A phenylalanine in a surface loop sits at the heart of this site on endoribonuclease L-PSP from Pseudomonadota, with more loops and two helical stretches around it. The binder is a nanobody.

Target: MLLERINYPELGLPVGPYTHAVIQGDTLYTSGFTAFGTADQDASIGDQAKAIFSQLKSIAKAQNISLQNLVKVTVFVTDMSDMDALRATLAEIYGEHIPASSLIKIEALFAPELKIEIEAIFAL

Starting nanobody: QLQLVETGGGLVKPGGSLRLSCVVSGFSVRYNMMAWVRQAPGKELEWVSTIIDVFGLTYYEDSVRGRFTISTDNAKNTLYLQMSSLKPEDTAVYYCARVFYDVDTGEIHFDPWGQGTQVTVSS

Predicted structure:
């Protein structure tokens, strides 16, 4: 069983013990991404989600695929009070290619301004 | 409303030491990527060092590795650069800055950054 462990230069270096993505066969698994280190780090949950999906799009582009290849996302949020706004933003991002999805409230992320983290699975 | 103020520059002889300070207002040095950059006369900006304090990570440009140390004091919301074994080629205006990645281009941006502090290394 062969695994490919990939860091994408356009996303910077990992800040912990993880790689940006691991490929097994025809499936790509991402780490969780946040808005940390982006201009949107202290922005609204919707803008943070958009910054995360810009990073996921960069991974997809590097693999010659797109968000159409999303299989599943797991969405971690620190507050559920703006669920309608977040879900509308996610629907706009997905368009017609809606992945399998879990959305879960957690106690905190590693910086107080971070409101959302997303990990993804793509079909290659 | 964001402000970074560098101090601690000056004139030193080769082999000498200086400690630069950067007092930050309006955001946390602990939860943001912070850097020192420098500009020698007539030269482009040169990245010197980055700290990601919340993860305990530090990075250095090759020519300063082993001579410079980046650090923070989170209680004072202050970034430091301890410079040792200074050389004439270290002469520059030194700036502290917050670092961002542009997620669309992969480029690194420095915003905001301070007014700078002059370091001069000469005999």

Every structure here is predicted, and every outcome comes from comparing modelled interfaces rather than from measurement. Residues are numbered sequentially along each chain, not by an antibody scheme.

That phenylalanine is the target's Phe36. At the start, the nanobody's CDR1 and CDR2 loops gather around it, while CDR3 runs past target Gly37, Thr38 and Ala39 to a helix.

## Methionine at 31

Problem: What does methionine in place of Tyr31 do in CDR1?

Solution: Computed binding goes down sharply. Both residues touch target Ala111 and Pro112 and make a backbone hydrogen bond to Gln41, so the contacts alone don't explain the drop.

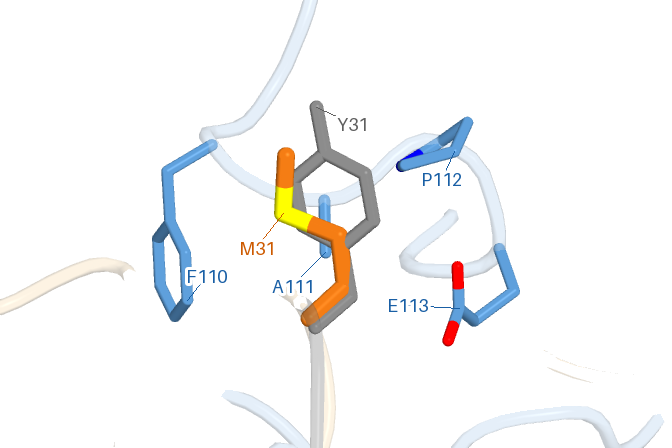
Methionine (orange) in place of Tyr31 (gray), with target Phe110, Ala111, Pro112 and Glu113 in blue. In every panel, a dashed line is a polar contact in that particular model; a bond that most other predictions lack is treated as absent in the text.

## A change in each loop

Problem: How about tyrosine in place of Met33, methionine in place of Phe55 and histidine in place of Gly106?

Solution: The design scores below the start. Tyr33 keeps target Phe36 and Gly37, and both His106 and Tyr101 gain hydrogen bonds to the backbone of target Glu10. Position 55, however, loses Phe36, a possible cost that this combination cannot isolate.

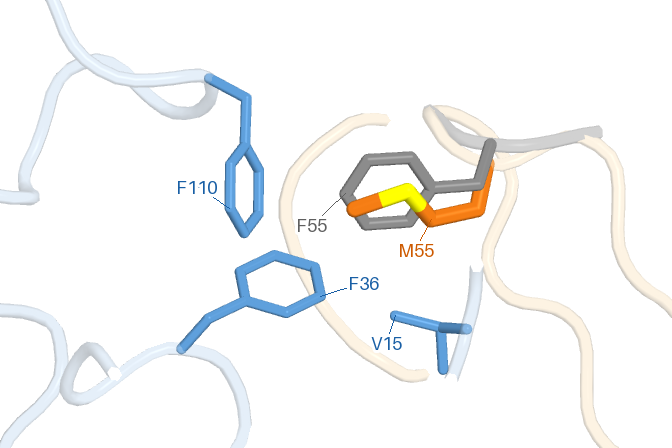
Methionine in place of Phe55, beside target Val15, Phe36 and Phe110.

## Positions 31, 100 and 104

Problem: What follows from leucine in place of Tyr31, threonine in place of Phe100 and glutamate in place of Asp104?

Solution: It scores far below the start. The original residues meet target Pro112, Thr38 and Ser54 respectively, among others. The changed nanobody cannot be placed reliably, leaving no new contacts to interpret.

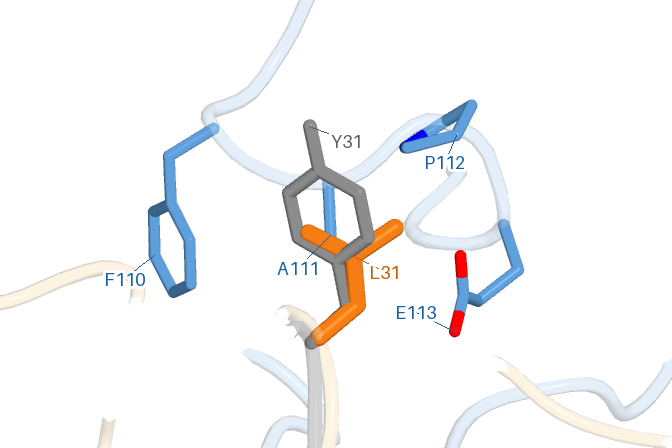
Leucine in place of Tyr31, with target residues Phe110 through Glu113.

## A hydroxyl at 55

Problem: Does CDR2 benefit from tyrosine in place of Phe55?

Solution: No, computed binding goes down from the start. The ring still lies against target Val15, Phe36 and Phe110. All three are hydrophobic, so a polar hydroxyl may be unwelcome among them.

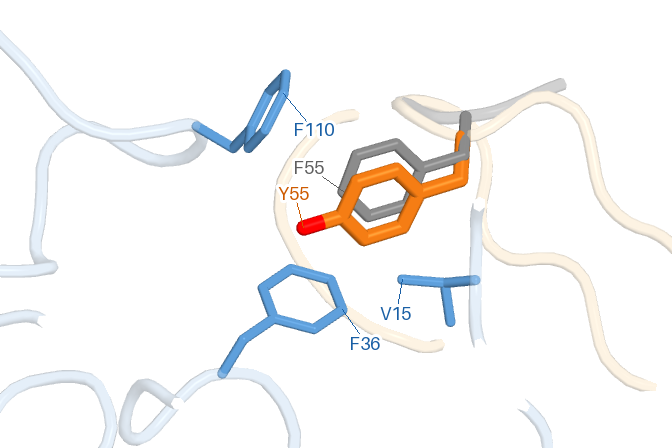
Tyrosine in place of Phe55, among target Val15, Phe36 and Phe110.

## Moving the rings

Problem: What about phenylalanine in place of Met33, methionine in place of Phe55 and leucine in place of Phe100?

Solution: This scores below the start. Phe33 retains its predecessor's partners, Leu100 keeps target Ala39 but loses Thr38, and Tyr101 gains target Glu10 and Leu11. Met55 again misses target Phe36, making it a suspect, though an unproven one.

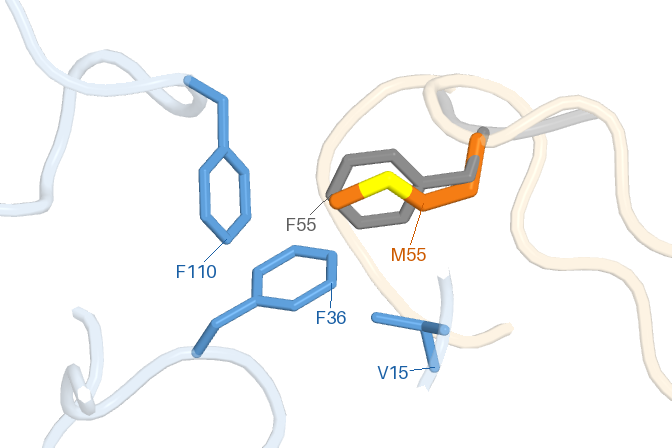
Methionine in place of Phe55, near target Val15, Phe36 and Phe110.

## Leucine at 100

Problem: How does leucine in place of Phe100 fare alone?

Solution: Computed binding goes up, making this the current lead. The old CDR3 ring touches target Thr38 and Ala39, whereas leucine touches only Ala39. Less contact doesn't explain a gain, though leucine may fit this loop more easily. The previous loss evidently comes from one or both of its companion changes.

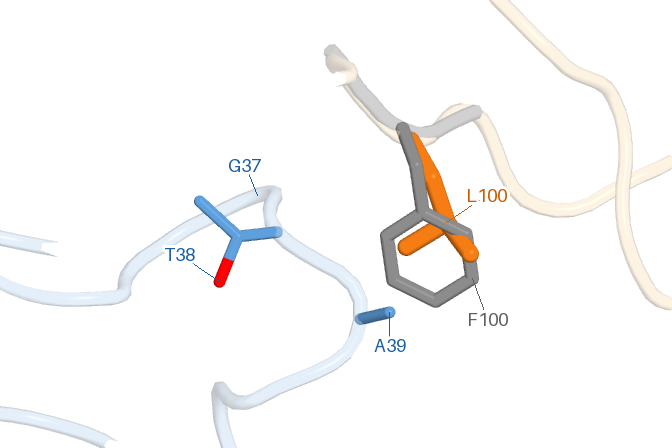
Leucine in place of Phe100, alongside target Gly37, Thr38 and Ala39.

## Threonine at 103

Problem: Does threonine in place of Val103 help CDR3?

Solution: It scores about level with the current lead and is set aside. Similar in shape to valine, threonine stays against target Thr38 and Gln55 and turns a contact with Ser54 into a hydrogen bond. That bond may only repay the cost of taking a hydroxyl out of water.

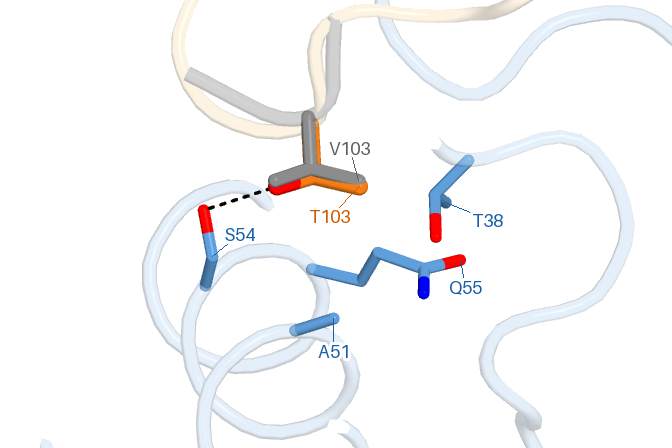
Threonine in place of Val103, with target Thr38, Ala51, Ser54 and Gln55.

## Phenylalanine at 31

Problem: What happens with phenylalanine in place of Tyr31?

Solution: Computed binding goes down from the current lead. Either ring rests on target Phe110, Ala111 and Pro112, and the backbone bond to Gln41 survives. Tyrosine's hydroxyl appears to matter, for reasons these contacts don't reveal.

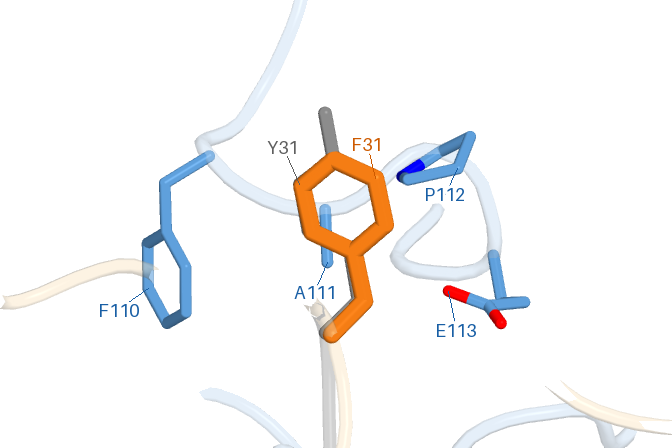
Phenylalanine in place of Tyr31, beside target residues Phe110 through Glu113.

## Along CDR3

Problem: How do threonine in place of Val103, valine in place of Asp104 and tyrosine in place of His109 work together?

Solution: The design scores above the current lead, and all three changes carry forward. Thr103 hydrogen-bonds to target Ser54 through both side chain and backbone, while Val104 gives up aspartate's bond to that serine. Tyr109 grazes target Ala39, where histidine has no steady contact. Since Thr103 alone is neutral, the gain seems to need at least one companion.

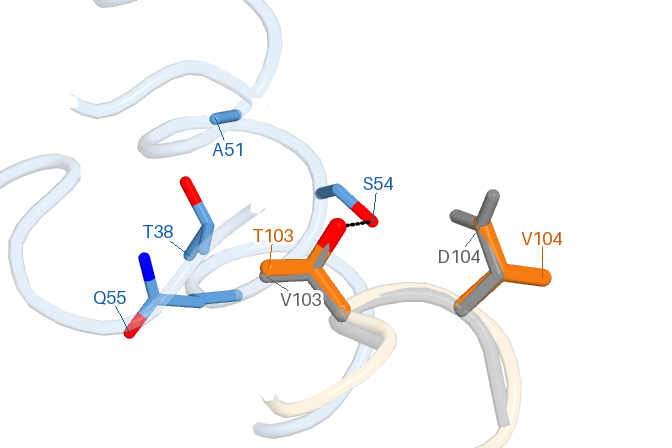
Threonine in place of Val103 and valine in place of Asp104, with target Thr38, Ala51, Ser54 and Gln55.

## Histidine at 32

Problem: What does histidine in place of Asn32 bring to CDR1?

Solution: Computed binding holds steady, and Asn32 stays. Asparagine only brushes target Gln41, while histidine leans on it and hydrogen-bonds to Glu113. Competition from water may cancel the value of that polar contact.

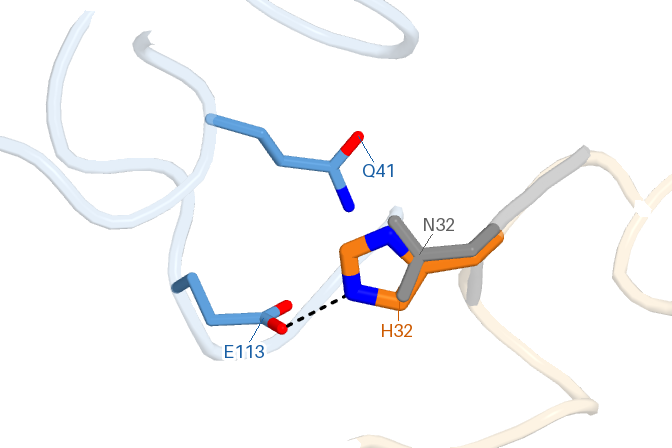
Histidine in place of Asn32, near target Gln41 and Glu113.

## Proline at 33

Problem: How does CDR1 respond to proline in place of Met33?

Solution: The design roughly ties with the current lead, which keeps methionine. Both residues contact target Phe36 and Gly37, suggesting that a compact nonpolar ring can cover this spot too.

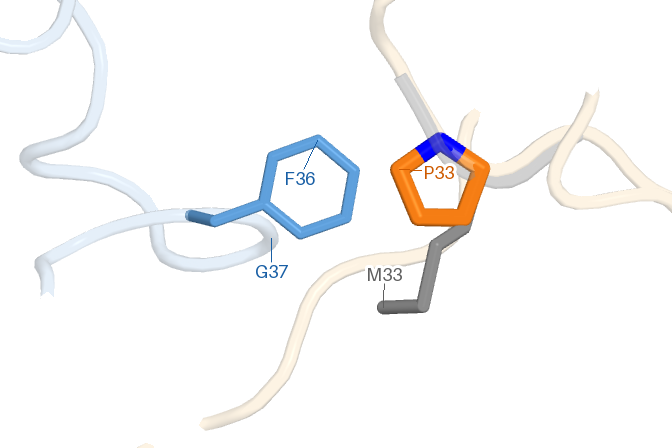
Proline in place of Met33, next to target Phe36 and Gly37.

## Branched side chains

Problem: What comes of valine in place of Met33, isoleucine in place of Phe55 and leucine in place of Thr103?

Solution: This scores below the current lead. Val33 loses target Gly37, Ile55 retains only target Val15, and the nanobody's Val54 shifts from Phe36 to Phe110. Leu103 adds target Ala51 but forfeits the hydrogen bonds to Ser54. Thinner coverage of Phe36 is one plausible cause among several.

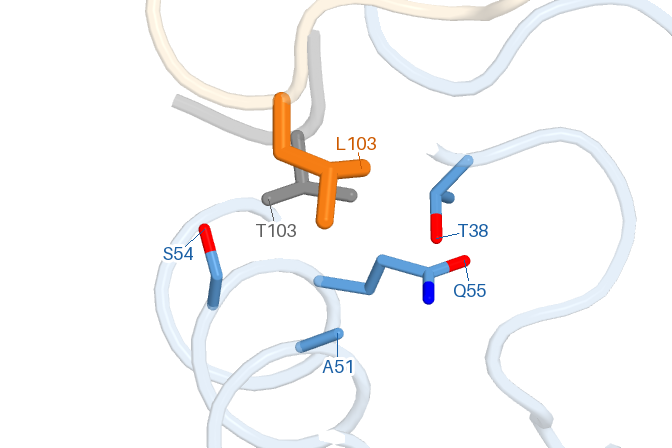
Leucine in place of Thr103, with target Thr38, Ala51, Ser54 and Gln55.

## Positions 52, 54 and 101

Problem: What about leucine in place of Ile52, isoleucine in place of Val54 and arginine in place of Tyr101?

Solution: Computed binding is essentially unchanged, so the current lead stands. Leu52 adds target Val15, but Ile54 loses Phe36, and the nanobody's Met33 loses both Phe36 and Gly37. Arg101 reaches target Leu11 while letting go of Thr38 and Gln55. Gains and losses may cancel.

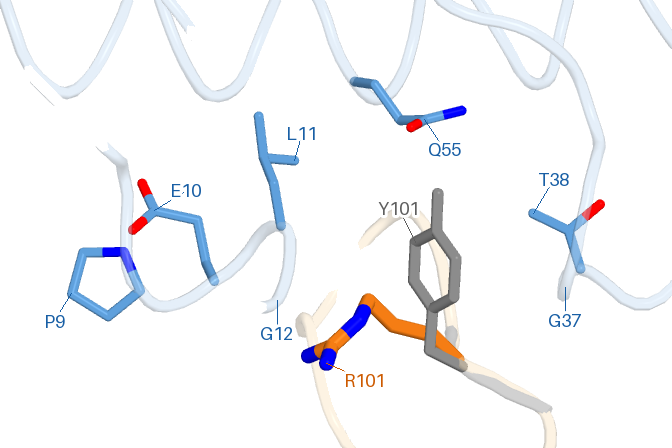
Arginine in place of Tyr101, with target residues including Leu11, Gly37, Thr38 and Gln55.

## Isoleucine at 57

Problem: Does isoleucine in place of Leu57 matter in CDR2?

Solution: It scores about the same as the current lead and is not kept. Both isomers touch target Val15, which seems indifferent to where the side chain branches.

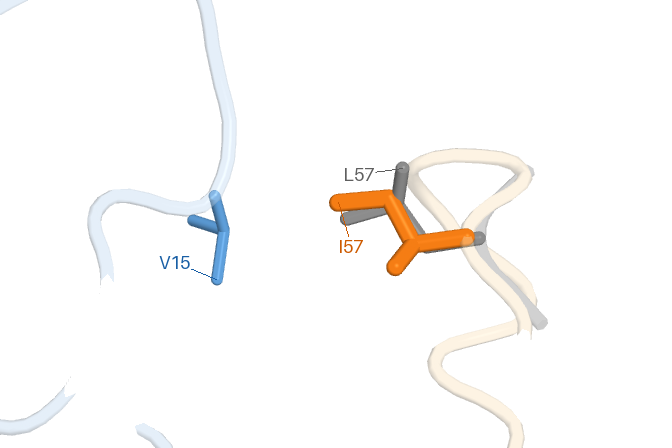
Isoleucine in place of Leu57, beside target Val15.

## Arginine at 101

Problem: What does arginine in place of Tyr101 do by itself?

Solution: Computed binding goes up, and this becomes the current lead. The backbone-to-backbone hydrogen bond with target Gly37 persists. Tyrosine's packing against Gly37, Thr38 and Gln55 and its bond to Gln55 give way to contact with target Leu11, which arginine's long, flexible chain may suit. The earlier changes at 52 and 54, taken together, apparently mask this gain.

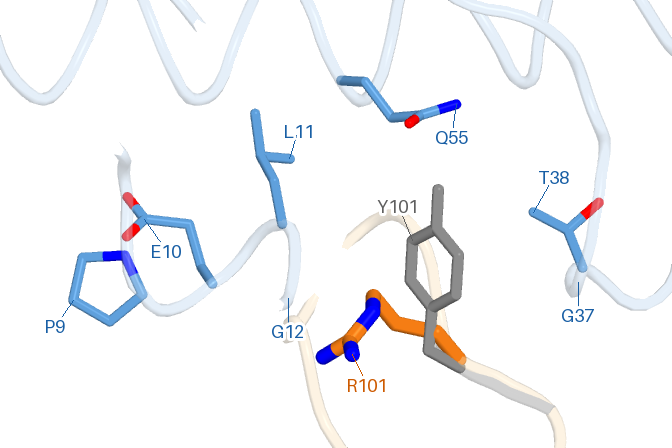
Arginine in place of Tyr101, with target Pro9 through Gly12, Gly37, Thr38 and Gln55.

## Aspartate at 100

Problem: What is the effect of aspartate in place of Leu100?

Solution: The design scores far below the current lead. Both residues touch target Thr38, so chemistry is the likelier explanation: aspartate may partly bury a charge where leucine and phenylalanine offer nonpolar surface.

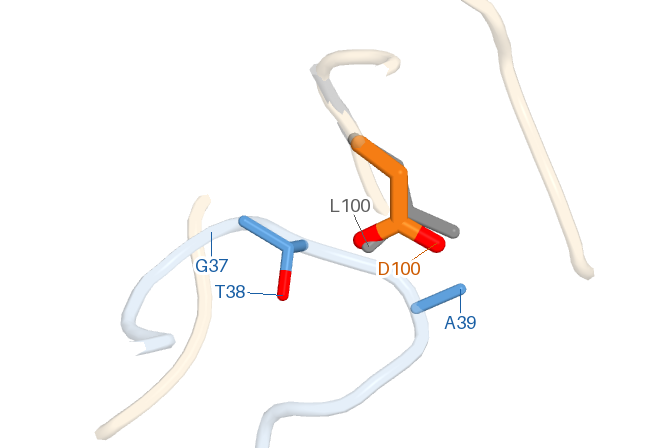
Aspartate in place of Leu100, alongside target Gly37, Thr38 and Ala39.

## What this target wants

The best design overall: QLQLVETGGGLVKPGGSLRLSCVVSGFSVRYNMMAWVRQAPGKELEWVSTIIDVFGLTYYEDSVRGRFTISTDNAKNTLYLQMSSLKPEDTAVYYCARVLRDTVTGEIYFDPWGQGTQVTVSS

It carries Leu100, Arg101, Thr103, Val104 and Tyr109, all in CDR3, and scores far above the start with a confidently predicted interface.

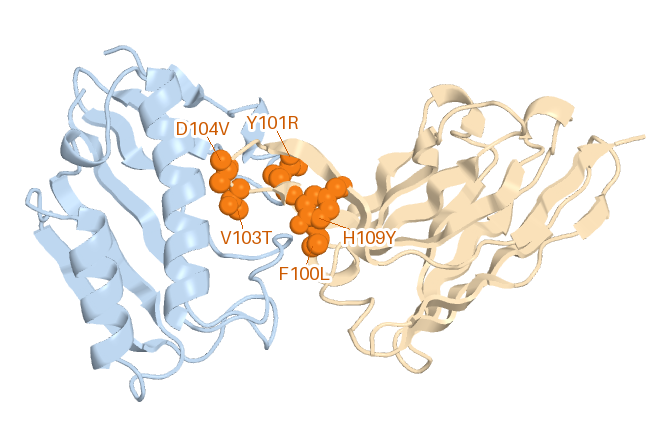
The whole final complex, with the target pale blue, the nanobody pale orange and side chains that differ from the start as orange spheres.

The predictions favor a hydrophobic cover over target Val15, Phe36 and Phe110, built from the nanobody's Met33, Ile52, Val54, Phe55 and Leu57. Phenylalanine is preferred at 55, where it spans all three, while 33 tolerates proline and 57 isoleucine. Against target Phe110 through Pro112, tyrosine is the best residue tried at 31.

In CDR3, they favor leucine at 100 beside target Thr38, and arginine at 101, which reaches Leu11 while its backbone bonds to Gly37. Threonine at 103, accompanied by Val104 and Tyr109, ends up nestled against target Thr38, Ala51 and Gln55.

They argue against replacing Tyr31, removing the ring or adding a hydroxyl at 55, and putting aspartate at 100. An extra hydrogen bond alone, as at 32 or 103, is no reason to expect stronger binding.